How does a small protein get a grip on a surface crowded with positive charge? The site here, on a winged helix-turn-helix domain-containing protein from Roseibium, is lined with arginines and lysines, interspersed with histidines, tyrosines and a few small nonpolar side chains. A binder has to compete with water for the polar groups while also fitting the shape between them.

The target sequence is: MVDFAAACKQLRVEVETLKEENRQLRKLLFGDTEIPWDWGLTPTHTAILRCLIAQPEVPYEVIERAIYGDAYQPADMKAVVRTHVRHLRLKLQPRNIEIHNRSGFGYRLDPATRKRLQQDLKSNANKPASEGGFSF

The starting design, a 92-residue minibinder, is: QDEFEEFEEIFNLLLNDDDDDDDDEDVYKQLIERGSSGNVVKLIEIFYNDDSDAVYNLVVQYLEARSKEERRRIFESLLELLGLDDDDDDDQ

Co-folded model of the target and the binder:
């Protein structure tokens, strides 16, 4: 070990680079569509719906990563994902959004619904809001 | 014999049944009809038909628990939340 300080610095730079790449890849995989807060979805449900809007078919593993990241994984990740999706289905029924199961693979939205959500949420995301109370 | 052990066994079977096919709901019906404990059957029915956030959050906590002792406490909380703990004038 001739130059430990240089090796530590190089490793630290590499860790920071990998963290930023991971963040960028997560945005590509999980999407960043803004879901209106008045839909009453939890952060977990919002993360799942973002995935379903971003990709035409979403594997179970992608949903697991959207919810739990790399930190903690329950002993039965399929069961947890199925539980979250089931409850999300119930919350989305009044809005006529159906989530379909791809047995053995994952979940998807109906293509027409996915398209409609992409259009609607684009309009909603651009709405300007007056801030609270200070305007001349 | 032990309602928690029965619940844990049945609940895991229902959540881990096939991810191949969407028409295998007969498995759920058959498990319910096997004459499991009334509380266990009721919890399973509520899980599939109730859209309460409180039930959902406890089920998620159950699945995320890291010990059997923690799962048992969450099972008992589910019974209490739903009024399924059968207390006959028992205090405390």
């Amino acid at each position: 070990m001739v130059d430990f300080a240089a090796a530590c610095k190089q490793l630290r730079v590499e860790v920071e680079t990998l963290k930023e790449e991971n963040r960028q890849l997560r945005k590509l995989l999980f999407g960043d569509t803004e879901i209106p807060w008045d839909w009453g979805l939890t952060p977990t449900h919002t993360a799942i719906l973002r995935c379903l809007i971003a990709q035409p078919e979403v594997p179970y593993e992608v949903i697991e990563r959207a919810i739990y990241g790399d930190a903690y994984q329950p002993a039965d990740m399929k069961a947890v994902v199925r539980t979250h999706v089931r409850h999300l289905r119930l919350k989305l029924q009044p809005r006529n959004i159906e989530i379909h199961n791809r047995s053995g693979f994952g979940y998807r939205l109906d293509p027409a619904t996915r398209k409609r959500l992409q259009q609607d949420l684009k309009s909603n995301a651009n709405k300007p809001a007056s801030e609270g109370g200070f305007s001349f | 014999q032990d309602e928690f052990e029965e619940f844990e066994e049945i609940f895991n079977l229902l959540l881990n049944d096939d991810d191949d096919d969407d028409d295998d709901e007969d498995v759920y019906k058959q498990l319910i009809e096997r004459g499991s404990s009334g509380n266990v059957v009721k919890l399973i029915e509520i899980f599939y038909n109730d859209d309460s956030d409180a039930v959902y959050n406890l089920v998620v906590q159950y699945l995320e628990a890291r010990s059997k002792e923690e799962r048992r406490r969450i099972f008992e909380s589910l019974l209490e939340l739903l009024g399924l703990d059968d207390d006959d004038d028992d205090d405390q």

Every structure and binding effect described here is computed rather than measured. In each round, a script makes changes to the best binder so far, which we call the template.

At the outset, the binder's helix 4 lies along the target helix bearing Ala79, Val80, Thr83, His84 and His87. Helix 3 of the binder meets the target's Arg86, and an acidic loop after helix 1 approaches the target's Ser103.

Round 1 tries Asp19Glu and Asp89Gly, and binding is expected to stay about level with the template. The binder's Asp19 only grazes the target's Ser103, whereas the longer glutamate forms salt bridges with Arg82 and Arg89, hydrogen bonds to Tyr107 and rests against Asn101. Binder position 89 has no lasting contact in either form. The attractive new contacts bring no net gain, so the template stays.

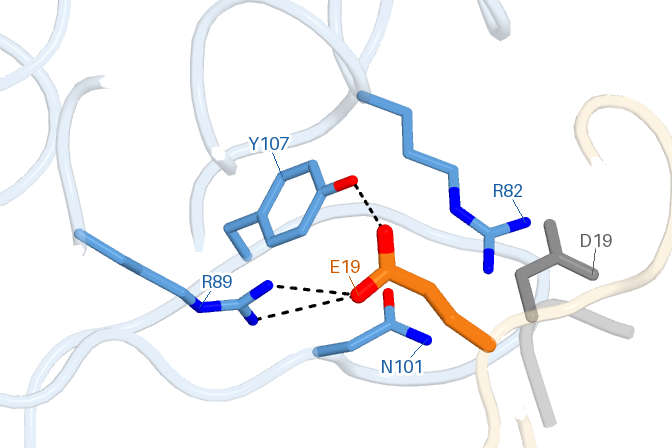
Asp19Glu near the target's Arg82, Arg89, Asn101 and Tyr107, with the old side chain in gray, the new one in orange and target residues in blue. Only one of the repeated predictions is pictured each time, with dashes for its possible hydrogen bonds; some don't hold up in repeat predictions, and the text doesn't count them.

In round 2, the binder bearing Asp20Asn, Tyr48Glu and Val60Gln is predicted to engage the target less tightly than the template does. In the template, Asp20 makes a backbone hydrogen bond with the target's Ser103, Tyr48 lies against Arg86, and Val60 touches His84. The variant cannot be placed reliably. Trading a ring and a nonpolar side chain for polar ones may be costly, but no single change can be blamed, and none is kept.

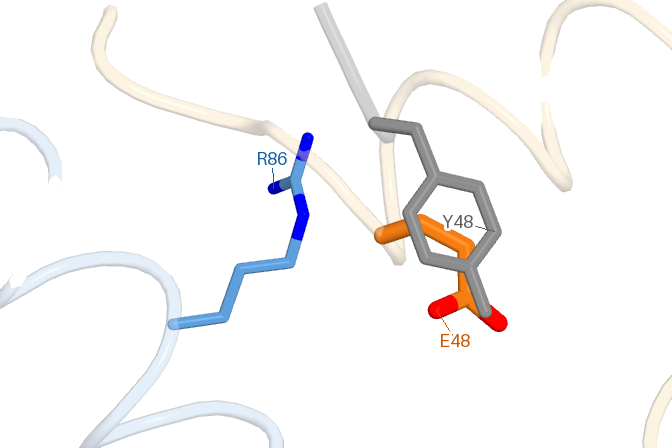
Tyr48Glu beside the target's Arg86, with the variant overlaid on the earlier pose.

With Val59Ala, Leu63Gln and Glu64Asp in round 3, modelled binding comes out weaker, and the set is dropped. All sit on helix 4, where Val59 brushes the target's Thr83, Leu63 covers Ala79, Val80 and Thr83, and Glu64 hydrogen bonds to Tyr68. The new pose is uncertain. Plausibly, glutamine is too polar for the leucine's patch, or aspartate is too short to reach the tyrosine.

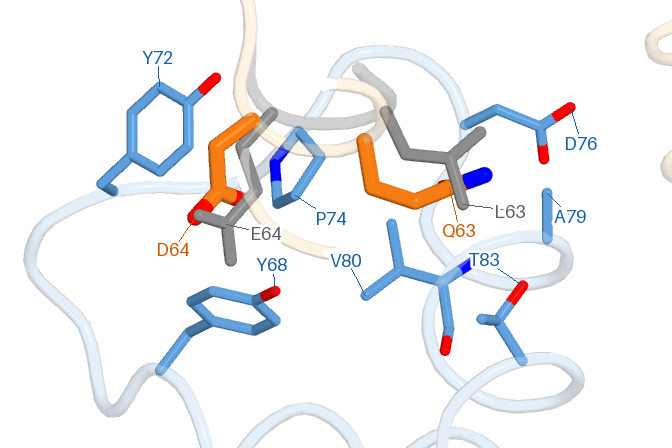
Leu63Gln and Glu64Asp overlaid on the earlier pose, with target residues including Tyr68, Ala79, Val80 and Thr83.

Round 4 combines Asp19Glu, Phe47Tyr and Asp50Ser, and the computed interface binds better. Glu19 again pairs with the target's Arg82. On helix 3, Tyr47 keeps the phenylalanine's contacts with Thr83 and Arg86 and adds a hydrogen bond to Thr83, as its hydroxyl allows. Ser50, like the aspartate before it, only skims the target near Leu90, while the binder's Glu64 gains contact with Tyr72. The changes share the credit and all enter the template.

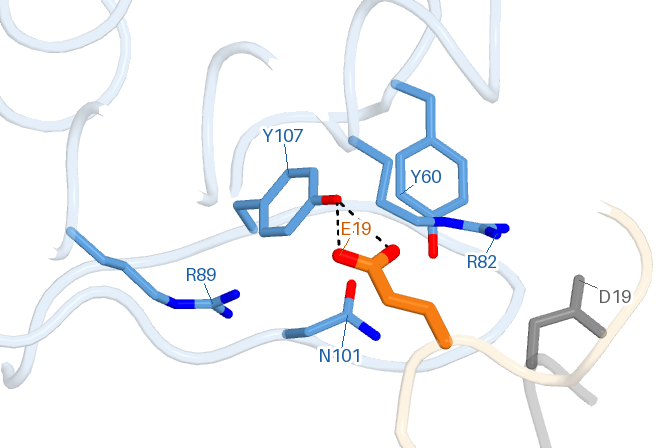
Asp19Glu with the target's Arg82, Arg89, Asn101 and Tyr107.

According to the prediction, Asp20Asn alone in round 5 makes the binder no better or worse at holding the target. This loop aspartate now hydrogen bonds to the target's Asn101, while the asparagine merely brushes Ser103. The binder's Tyr47 and Leu63 also lose contact with Arg86 and Thr83, respectively. The charge at position 20 seems dispensable here, hinting that the other changes drove round 2. The template is unchanged.

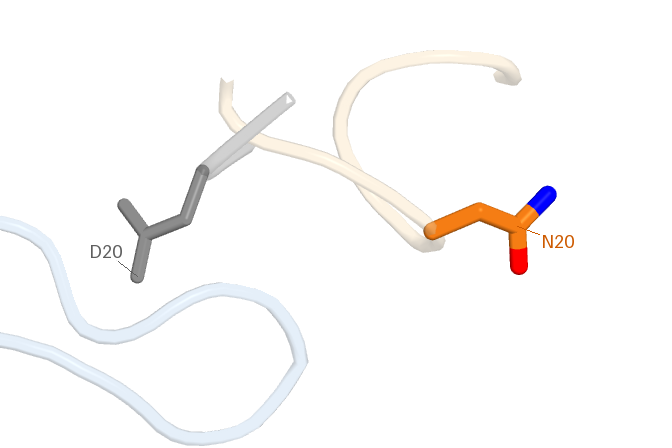
Asp20Asn, with no target residue near enough to be drawn.

Round 6 brings Glu19Tyr, Tyr48Asp and Leu63Ile, and the predicted outcome is a loss. The changes remove the acid paired with the target's Arg82, take a ring away from Arg86, and reshape the side chain over Ala79, Val80 and Thr83. With no trustworthy pose, the cause stays open, although both sets that put an acid at binder position 48 have fared poorly. This one is discarded too.

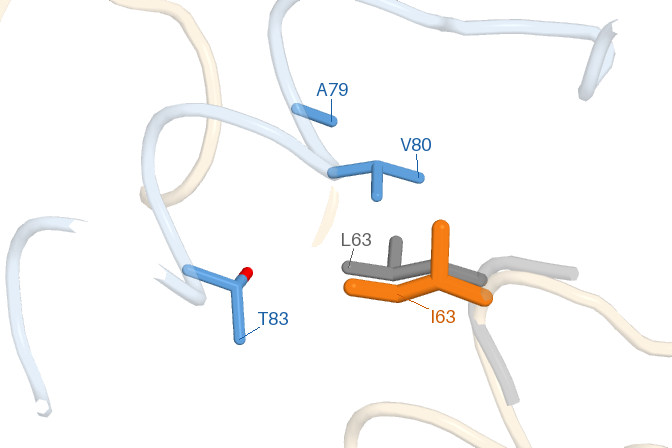
Leu63Ile beside the target's Ala79, Val80 and Thr83.

Once Tyr56Asp is made in round 7, binding is expected to fall far below that of the template. Tyr56 projects from helix 4 among the target's His45, Thr83, His84 and His87, hydrogen bonding to His45 and His84. Aspartate can accept hydrogen bonds, but it has neither the reach nor the broad face of tyrosine, which probably explains the drop. No dependable pose emerges, and Tyr56 stays.

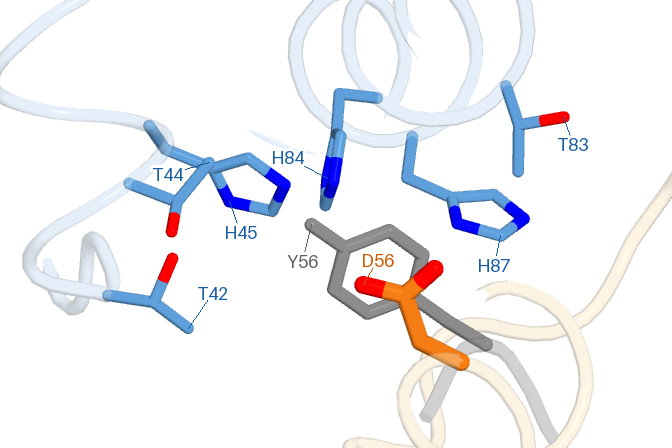
Tyr56Asp among the target's His45, Thr83, His84 and His87.

In round 8, the binder bearing Asn12His is modelled to engage the target more tightly, and becomes the template. Asn12, on helix 1, has no steady partner, while histidine just reaches the target's Asp76. Elsewhere, the binder's Leu14 gains a backbone hydrogen bond with Arg82, Val59 replaces Leu63 against Thr83, and Glu64 lets go of Tyr72. The histidine's own contact is so light that the benefit may come from this resettling.

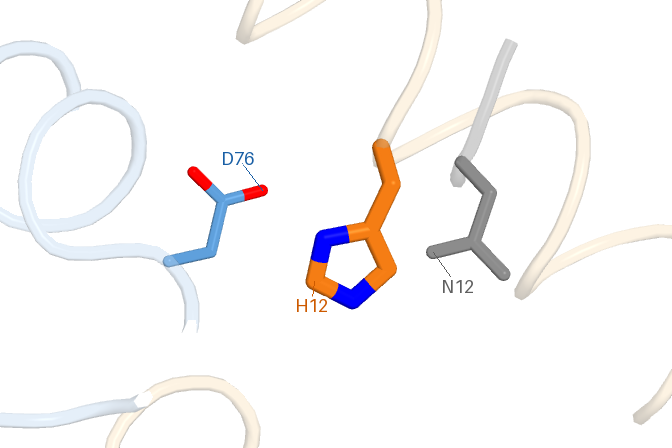
Asn12His beside the target's Asp76.

With Asp17Ser and Arg66Glu in round 9, predicted binding comes out stronger, and both are carried forward. Loop position 17 keeps its backbone hydrogen bond with the target's Arg82, so that bond does not need an acid. Just past helix 4, Arg66 lies against the target's Tyr72, which glutamate hardly reaches. These contacts do not explain the gain.

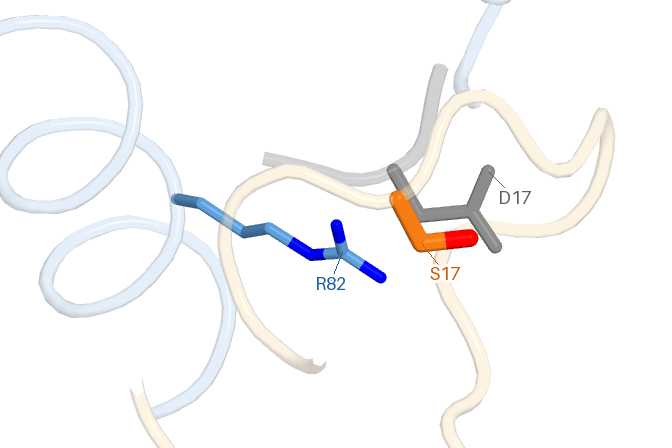
Asp17Ser beside the target's Arg82.

For the round 10 variant, with Asp18Ile, Lys29Glu and Glu66Arg, the computed interface binds much as the template's does. Arg66 recovers its contact with the target's Tyr72, position 18 swaps a faint touch on Ser103 for one on Arg82, and position 29 on helix 2 has no regular partner. Meanwhile the binder's Leu14 and Ser17 lose their bonds with Arg82, and Asn16 its bond with Asp76. Gains and losses may cancel, and nothing is adopted.

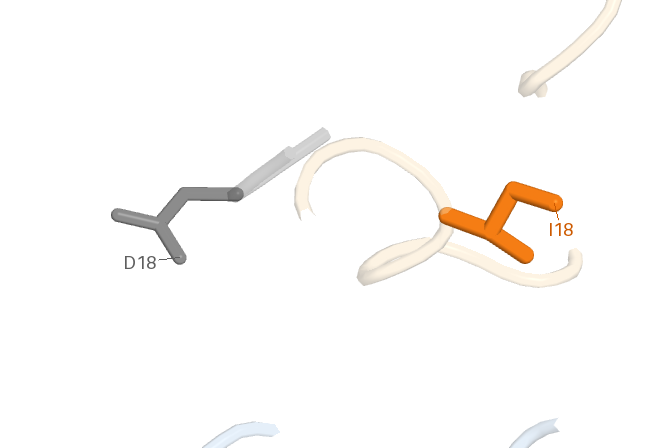
Asp18Ile, with no target residue within drawing range.

According to the prediction, Asp24Leu in round 11 makes the binder better at holding the target, and it joins the template. The aspartate, on helix 2, only grazes the target's Arg86, and the leucine makes no steady contact here. The binder's Glu64 also slips off Pro74, so the interface offers no clear explanation. Leucine favors helices more than aspartate does and might steady this acidic stretch.

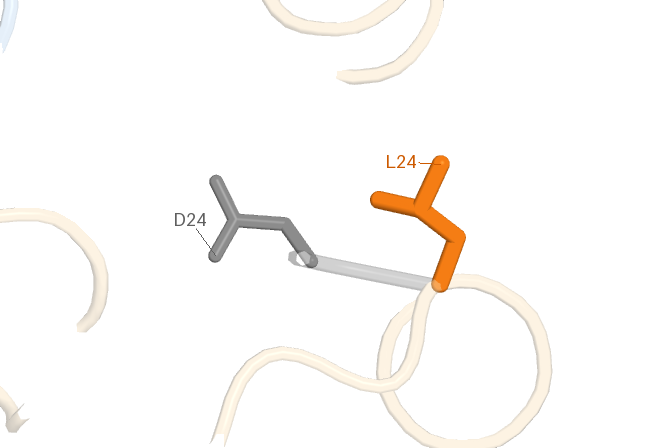
Asp24Leu, with no target residue close enough to appear.

Round 12 makes Leu14Ile, Glu66Arg and Asp86Pro, and the predicted outcome is an improvement. Glu66 has by now drifted off the target, and arginine restores the contact with Tyr72, a natural pairing of a flat cation with an aromatic ring. Position 14 brushes the target's Arg82 either way, and binder position 86, in the tail, has no stable contact. Arg66 is the visible difference, but it is not tested alone. All three pass into the template.

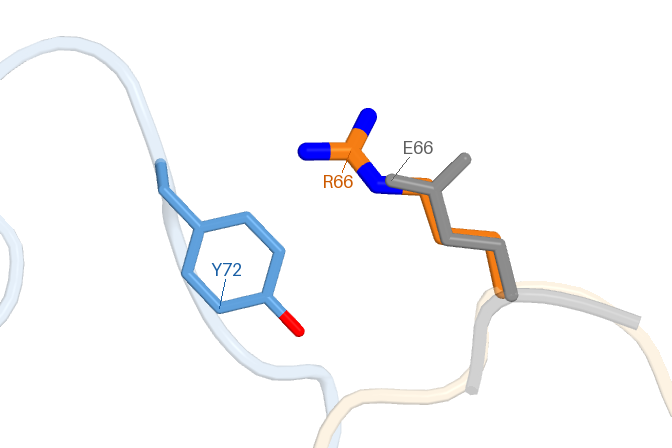
Glu66Arg beside the target's Tyr72.

Once Glu6Lys, Tyr47Ser and Asp85Ser are made in round 13, binding is expected to decrease. Binder positions 6 and 85 have no steady contacts before or after. Tyr47, however, rests against the target's Arg86 and makes a backbone hydrogen bond with it, and serine does neither. The binder's Leu24, now touching Arg82, loses that contact, and Leu63 leaves Thr83. The missing ring is the likeliest cause, and the set is left behind.

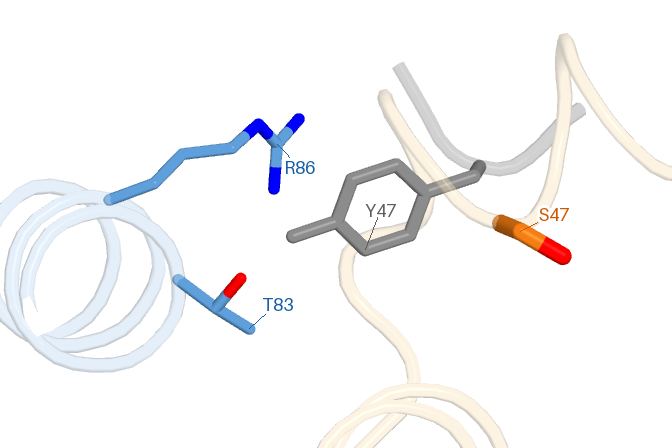
Tyr47Ser beside the target's Thr83 and Arg86.

In round 14, the binder bearing Arg66Val is predicted to engage the target far less tightly, so arginine remains. Valine cannot offer the target's Tyr72 the same long, flat partner, and the variant's placement is doubtful. Yet glutamate served here in earlier templates with little or no contact, so losing Tyr72 is unlikely to be the whole story. A short, branched side chain may also sit badly at the end of helix 4.

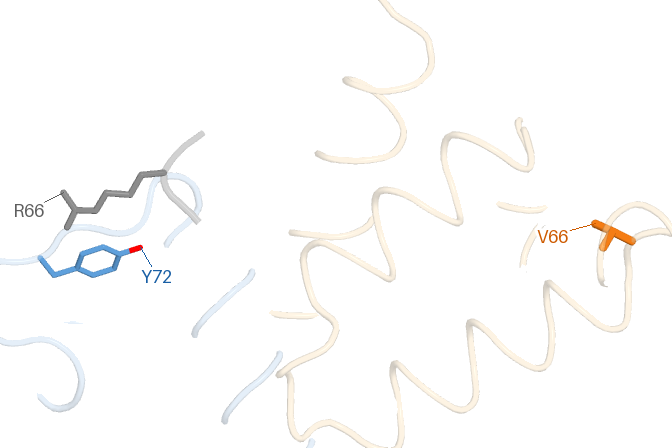
Arg66Val beside the target's Tyr72, with the variant overlaid on the earlier pose.

With Asp18Ile alone in round 15, computed binding comes out much weaker, and the change is rejected. Asp18 now forms a salt bridge with the target's Lys78 and a backbone hydrogen bond with Ser103, while isoleucine manages only a backbone bond with Arg82. The binder's Ser17 loses Lys78 and Arg82, and His12 its hydrogen bond to Asp76. The same change was part of a neutral set in round 10, when Asp18 was hardly engaged, so its cost seems to depend on context.

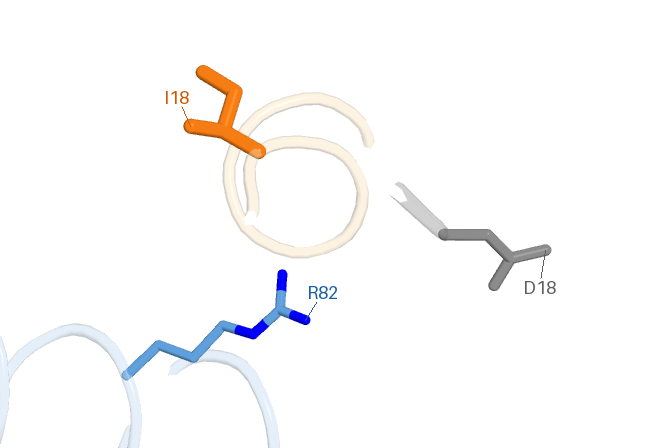
Asp18Ile beside the target's Arg82.

For the Tyr56Thr variant of round 16, the modelled interface binds far worse. Threonine touches and hydrogen bonds to the target's His87, but gives up His45, Thr83 and His84. The binder's Asp51 and Asp53 gain contacts with His87 and Tyr47 with Thr83, while Tyr47 and Tyr48 lose their backbone bonds with Arg86. As with aspartate, a small polar side chain apparently cannot span this histidine cluster. The template keeps its tyrosine.

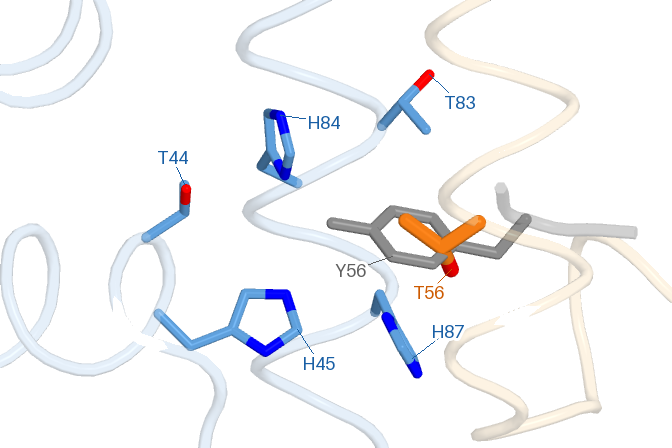
Tyr56Thr among the target's His45, Thr83, His84 and His87.

According to the prediction, Glu64Ala in round 17 makes the binder much worse at holding the target. Glu64 lies against the target's Tyr68 and hydrogen bonds to it, with a backbone bond to Tyr72 as well. Alanine touches only Pro74, and the pose shifts: the binder's Glu19 gains a salt bridge with Arg89, but His12 and Asn16 come away from Asp76. The long glutamate probably holds helix 4 in register, and it is retained.

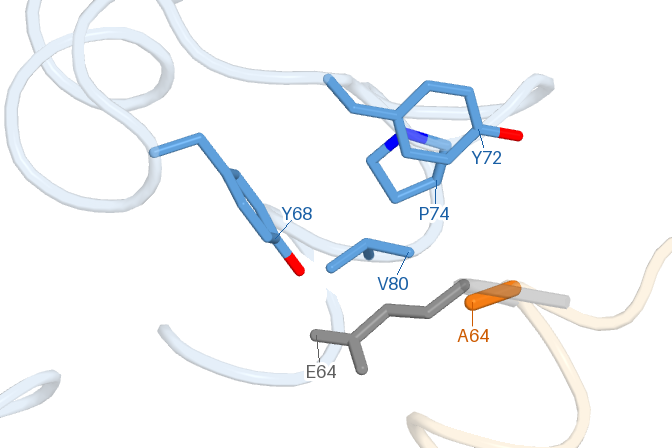
Glu64Ala with the target's Tyr68, Tyr72, Pro74 and Val80.

Round 18 tries Glu19Leu, and the predicted outcome is a large loss. Both residues make a backbone hydrogen bond with the target's Arg82, so the direct contact does not explain it. The binder's Tyr47 gains a hydrogen bond to Thr83, but Asp20 loses Ser103, Asp21 leaves Tyr107, and Ser50 loses Arg86. An acid here may help hold the loop against its positive surroundings. Glu19 stays.

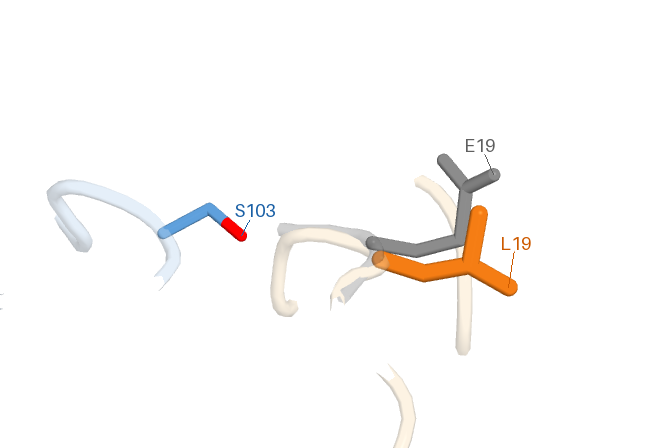
Glu19Leu beside the target's Ser103.

The best design overall is the template from round 12, with a confidently modelled interface and far better predicted binding than the start. It carries Asn12His, Leu14Ile, Asp17Ser, Asp19Glu, Asp24Leu, Phe47Tyr, Asp50Ser and Asp86Pro, with position 66 back at its original arginine.

Its sequence is: QDEFEEFEEIFHLILNSDEDDDDLEDVYKQLIERGSSGNVVKLIEIYYNSDSDAVYNLVVQYLEARSKEERRRIFESLLELLGLDPDDDDDQ

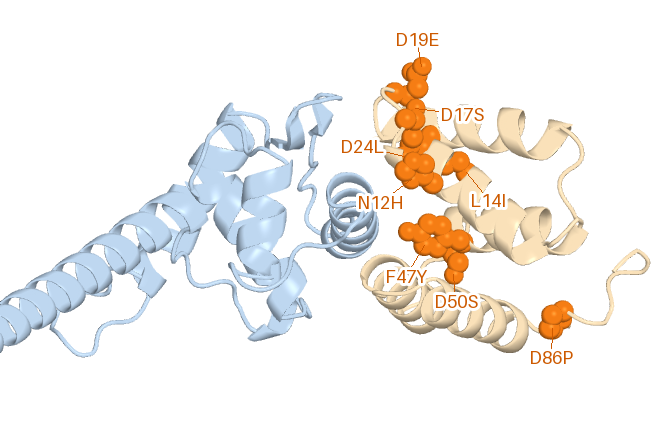
The final complex, with the target in pale blue, the binder in pale orange and side chains that differ from the start as orange spheres.

So what does this target want? Along the binder's helix 4, the predictions favor a tyrosine at 56 to span the target's histidines and a glutamate at 64 to reach Tyr68, followed by an arginine at 66 against Tyr72. On less direct evidence, they also favor nonpolar side chains at binder positions 60 and 63, and aromatic rings at 47 and 48 against the target's Arg86.

Facing the target's basic patch, they favor acids: the binder's Asp18 pairs with Lys78 and Glu19 sits by Arg82. The binder's Asp21 and Asp53, never varied, make salt bridges with Arg82 and Arg89 and with Lys91, respectively. Not every acid is needed, since the preferred design has serines at 17 and 50 and a leucine at 24, along with a histidine at 12 facing the target's Asp76. What the predictions advise against is shrinking the side chains at binder positions 56 or 64, placing valine at 66, or making 18 or 19 nonpolar once that loop is engaged with the target.